The starting design was a helical minibinder of 64 residues, set against a DUF541 domain-containing protein.

Target sequence: MQFRNGKMYIPTDKGSLSVNGVGYLEVESDLIRLNLGITSNSDSAEKAKDTNLKILERLTTSLVDYGIPEKDINTKDILVNRNYIGCDNQNLSFVVTNLVTVMIHNISNLRDIYSLAIENGANDNISVDFLLSNPGYYYSKALKKASKDALNKASLLASSFNVRFNPAPFKIIEKSSSLYSIAYSSSKSFGASQQDLSSGIVKITAEIEAIFTTILC

Starting design: SEERERLRRAFEKLKEKVKELEKNGGNVEQVQRELVIFRFLSRRGLFDEKFVKRFVRSFKRRLR

Predicted complex (target, then binder):
Amino acid sequence: MQFRNGKMYIPTDKGSLSVNGVGYLEVESDLIRLNLGITSNSDSAEKAKDTNLKILERLTTSLVDYGIPEKDINTKDILVNRNYIGCDNQNLSFVVTNLVTVMIHNISNLRDIYSLAIENGANDNISVDFLLSNPGYYYSKALKKASKDALNKASLLASSFNVRFNPAPFKIIEKSSSLYSIAYSSSKSFGASQQDLSSGIVKITAEIEAIFTTILC
Amino acid sequence: SEERERLRRAFEKLKEKVKELEKNGGNVEQVQRELVIFRFLSRRGLFDEKFVKRFVRSFKRRLR
């Protein structure tokens, strides 16, 4: 690519240079989602359900009394399953599960909220997710790093092959929205290698592909 | 410190209970997910002996 009198001029034998730029951030989580399950059973579906709903009410009341806003406590639909006991399927047990999530904005409260939940009937499916209250802000920072990385790689490659290039990319592809989502979802998944599940650190990765026009020397 | 030694002792008891769960064919995956909470709090110094005792007692009850 050549410039004459402030105008860009592209020779007939132009080339291209494609690079992937990657940006990383590690950020301490400022938002915890506490996942709680209430599981009860009985020989009567109605009794199992009634017991479960009483426990749910006690649990949610205790959380509100602790100071958690109702908007931060979410329940899903109650799930009722049949469980046959014995080899002839004549012993029937109903298992009722209710799932609750609690959003914790002050991480230092996790100890007390967890203890309160256990004491008030949470007995199953207990886990935490480490989240960010403003993930878009950090993703934007990671994108900026990815853009710098792509430009640096392009400069290095162009120099290594003794070619010039236009630092204004011809095409940019944002590749990383799925990678950010996967990193965020991996904090929920067992066996995920992208994050230490107990660190409380969220890893944010942005990736772009940048294509630059080159000028052969 | 005396608090650090109490926490170590409580943690060893918890590891023993996880091993018992494994021997009895219990759901190790669910137990490990809950243990993330314990490890997180430990790293930040956000638990004490009372919490550990309550956690171990509640955990034993739920594993029956």

All structures and binding changes described here were computed, not measured in the laboratory.

The binder lay on the target mainly through its second helix, whose V36, I37, F40 and L41 covered a largely hydrophobic surface including target L110, Y114, V128 and F130. The following loop and third helix added salt bridges to target R111 and E119. Each trial altered the best design so far, here called the working design.

## Trial 1: E29D

Binder E29, in the second helix, only grazed target F190. Under E29D, predicted binding was essentially unaffected. The shorter aspartate made no lasting contact, suggesting a peripheral position, and was not kept.

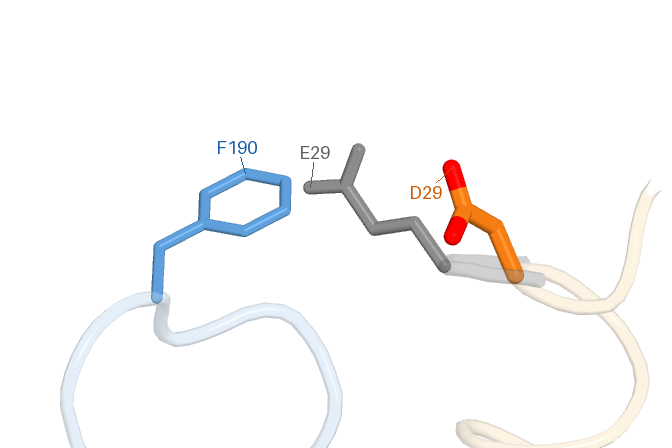
E29D near target F190, with the old side chain gray, the new one orange and the target blue. In every panel, a dashed line is a polar contact in that particular model; the discussion ignores those that don't recur across predictions.

## Trial 2: R54I

In the third helix, R54I replaced an arginine that formed a salt bridge with target E119. The substitution was predicted to favor binding and entered the working design. Isoleucine rested against target S115, I118 and E119, while binder K50 took over the salt bridge. The design probably gained hydrophobic contact without giving up the charge pair.

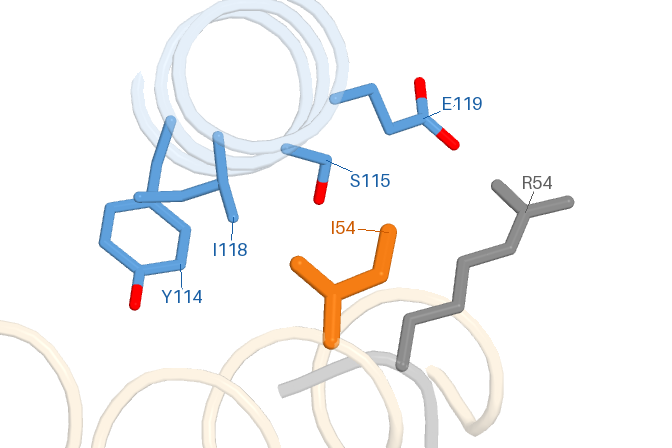
R54I with target Y114, S115, I118 and E119.

## Trial 3: R43K

Binder R43, late in the second helix, hydrogen-bonded to target S198. The model suggested that R43K did not appreciably affect recognition. Lysine kept that bond and added one to the backbone of target Q195, so either long cation apparently served. Arginine stayed.

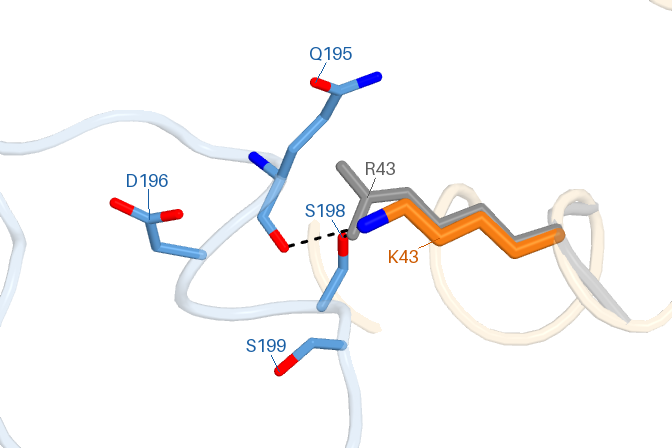
R43K with target Q195, D196, S198 and S199.

## Trial 4: D48E

The binder's loop residue D48 lay against target R111 in a salt bridge. D48E pushed predicted binding downward and was set aside. Glutamate preserved the bridge, but the links from binder K50 to target E119 and from binder Q30 to target I126 disappeared. The extra length may have disturbed the fit, outweighing a new bridge from binder R44 to target E28.

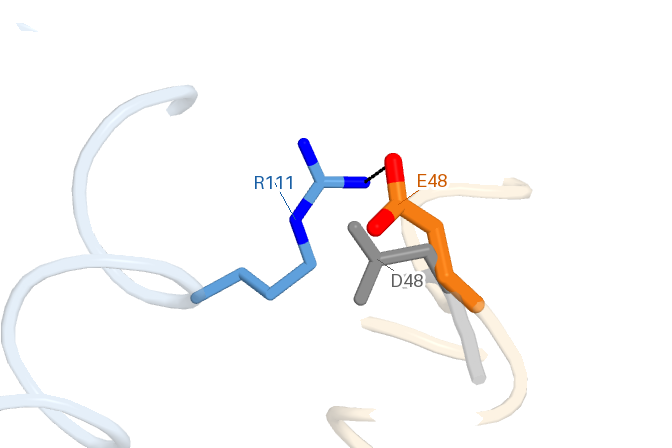
D48E beside target R111.

## Trial 5: K50R

K50R exchanged the third-helix lysine that paired with target E119. The modelled interaction was undisturbed. Arginine made the same salt bridge, suggesting that either positive group sufficed, while binder D48 came near the like-charged target D112. The working design kept lysine.

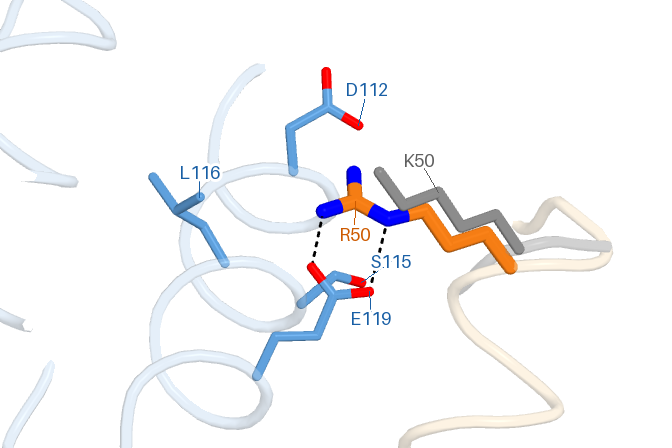
K50R with target D112, S115, L116 and E119.

## Trial 6: L41F

Binder L41, in the second helix, nestled against target L110 and R111. Under L41F, predicted binding was far worse, and leucine stayed. The binder could not be placed reliably, so crowding by the larger, rigid ring is only a possible explanation.

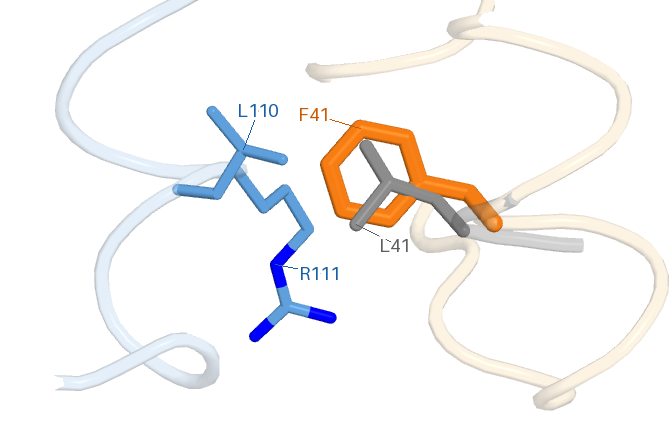
L41F with target L110 and R111.

## Trial 7: R39H and F51L

R39H altered a second-helix contact with target S198, and F51L a third-helix contact with target R111 and Y114. The pair seemed unfavorable to binding in the model and was dropped. Histidine touched target Q194 as well as S198, whereas leucine reached only Y114. Losing the aromatic ring against R111 may have mattered, but neither substitution was tested alone.

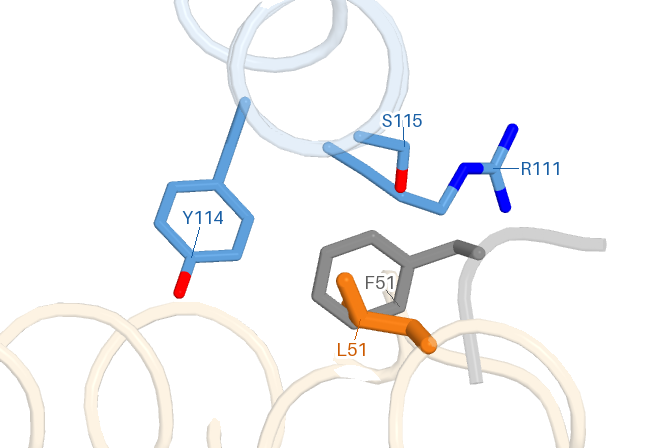
F51L with target R111, Y114 and S115.

## Trial 8: R39H and D48E

R39H was next combined with D48E, changing the binder residues that met target S198 and R111, respectively. The model suggested that the pair greatly hindered recognition, and it was discarded. Histidine again added target Q194 and glutamate held R111, but binder K50 lost target E119. Since D48E alone had cost less, R39H probably added to the penalty.

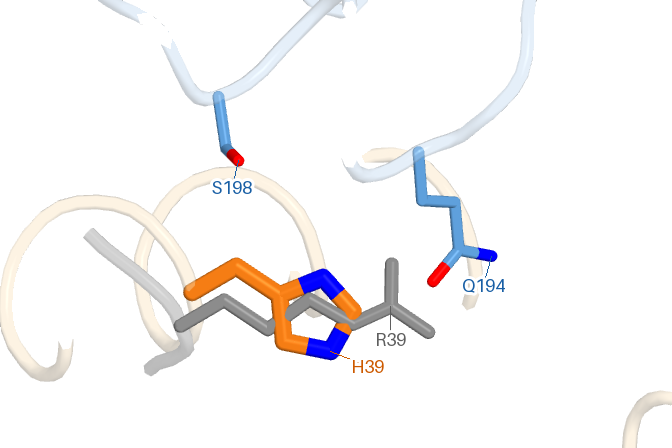
R39H with target Q194 and S198.

## Trial 9: E34K and R44E

In the second helix, binder E34 hydrogen-bonded to target Y114 and touched I126, while binder R44 bonded to the backbone of target S199. Together, E34K and R44E pushed predicted binding sharply downward and were not kept. No dependable arrangement emerged. Each charge reversal swapped hydrogen-bond donor and acceptor roles, so either could have been responsible.

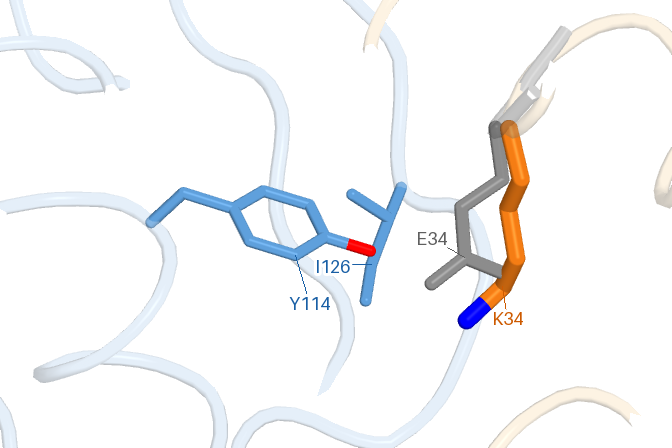
E34K with target Y114 and I126.

## Trial 10: I37E

Binder I37, midway along the second helix, sat against target Y114, S127 and V128. Due to I37E, the computed interaction was severely undermined, and isoleucine was retained. The binder's placement became uncertain, plausibly because burying a carboxylate on this largely nonpolar surface is costly.

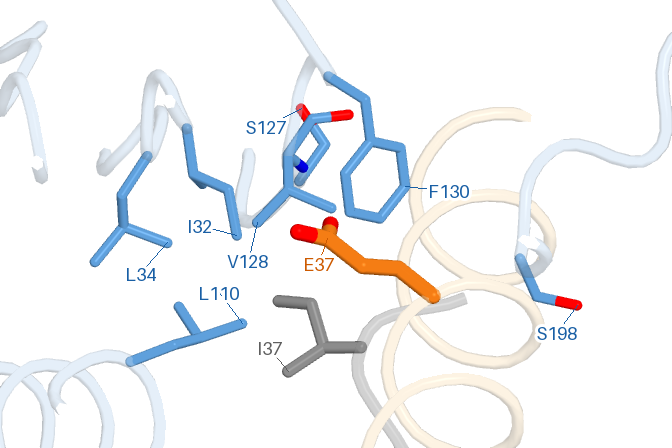
I37E, overlaid on the earlier design's pose, with target I32, L34, L110, S127, V128, F130 and S198.

## Trial 11: S1D and Q30E

The binder's terminal S1 had no stable partner, while its second-helix Q30 touched target N125 and bonded to the I126 backbone. Under S1D and Q30E, predicted binding was about the same. Binder D1 remained free, and E30 bonded to the target N125 backbone, perhaps offsetting repulsion from nearby target D124. Neither was carried forward.

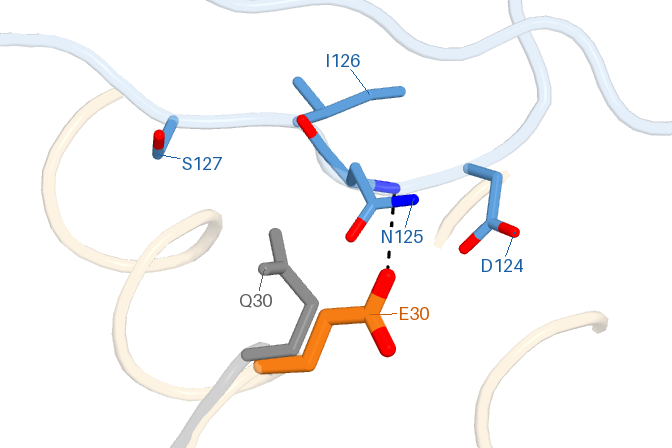
Q30E with target D124, N125, I126 and S127.

## Trial 12: F51W

Binder F51 leaned on target R111 and Y114. Placed in the working design, F51W appeared strongly unfavorable to predicted binding and was rejected. Tryptophan kept both contacts, but target R111 lost its salt bridge to binder D48 and its hydrogen bond to the binder's L46 backbone. The bulkier ring may have displaced this loop, at a cost that new contacts with target Q194 did not repay.

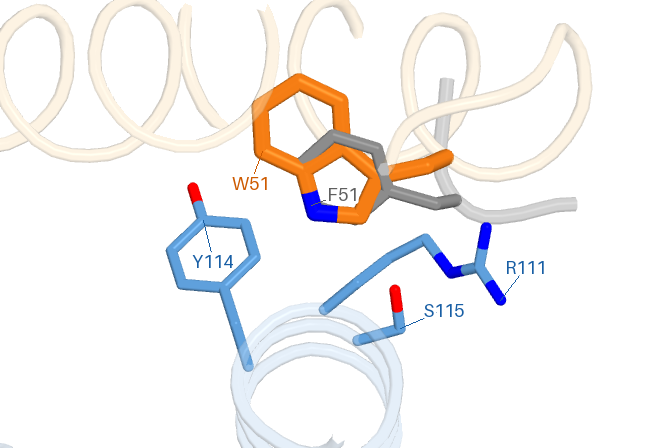
F51W with target R111, Y114 and S115.

## Trial 13: E34D and L41F

E34D shortened the side chain that met target Y114 and I126, and L41F enlarged the one against target L110 and R111. The model indicated much poorer recognition, and both were dropped. Phenylalanine kept its neighbors, whereas aspartate lost hold of the target. L41F alone had already been very damaging, so the cost of E34D could not be separated.

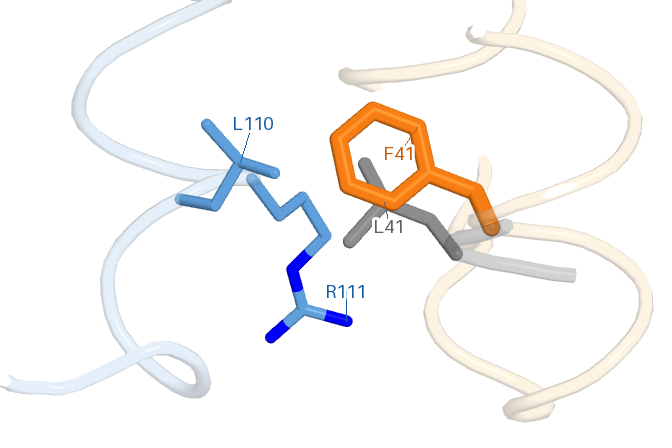
L41F, here accompanying E34D, with target L110 and R111.

## Trial 14: F40Y and K50R

Binder F40, in the second helix, lay among target I32, I107, L110, F130 and G200, and binder K50 paired with target E119. F40Y and K50R together pushed predicted binding steeply upward, and both joined the working design. Tyrosine contacted target L110, F130, S198 and G200, while arginine had no persistent partner. The binder shifted, bringing its first-helix R6 onto target S115, L116 and E119. Because K50R alone had been neutral, F40Y was the likelier cause, its hydroxyl perhaps favoring a more polar site, although the two may have cooperated.

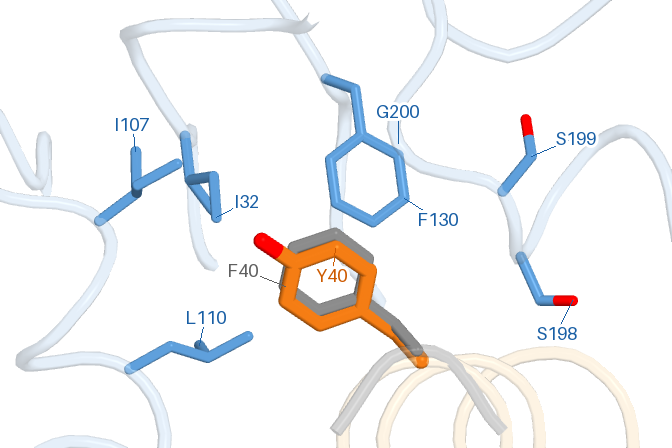
F40Y with target I32, I107, L110, F130, S198, S199 and G200.

## Trial 15: R43Y

Binder R43 now bonded to the backbone of target Q195 and lay along S198 and S199. Due to R43Y, the modelled interaction was greatly weakened, so arginine remained. Tyrosine found no lasting contact, the binder moved again, and its R6 no longer rested on the target. A flexible hydrogen-bond donor at position 43 may have anchored the previous pose.

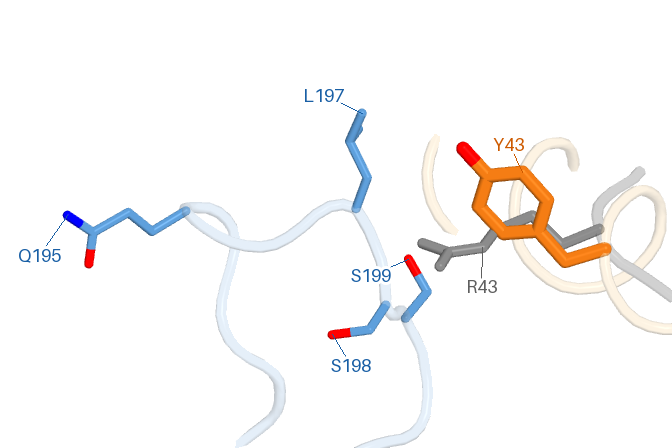
R43Y with target Q195, L197, S198 and S199.

## The final design and the target's preferences

The best design came from trial 14 and carried F40Y, K50R and R54I. It was predicted to bind far better than the start, with a confidently modelled interface.

Final design: SEERERLRRAFEKLKEKVKELEKNGGNVEQVQRELVIFRYLSRRGLFDERFVKIFVRSFKRRLR

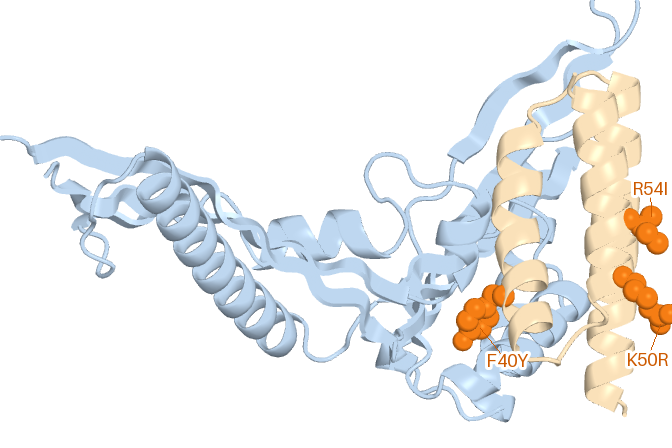
The final complex, with the target pale blue, the binder pale orange and the substituted side chains as orange spheres.

The predictions favored a second helix presenting aliphatic I37 and L41 and aromatic Y40 to the surface around target L110, Y114, V128 and F130. Long polar side chains flanked this core: binder E34 bonded to target Y114, a cation at binder position 43 reached the target Q195 backbone, and binder R44 paired with target E28. In the final pose, the binder's first helix engaged target E119 through R6 and R9. Binder D48, F51 and I54 had been preferred before the shift, although they lay outside the final interface.

Binder positions 1, 29 and 30 tolerated the acidic residues tried. The predictions disfavored a negative charge at 37, added bulk at 41, 48 or 51, tyrosine at 43, the joint charge reversal at 34 and 44, and probably histidine at 39.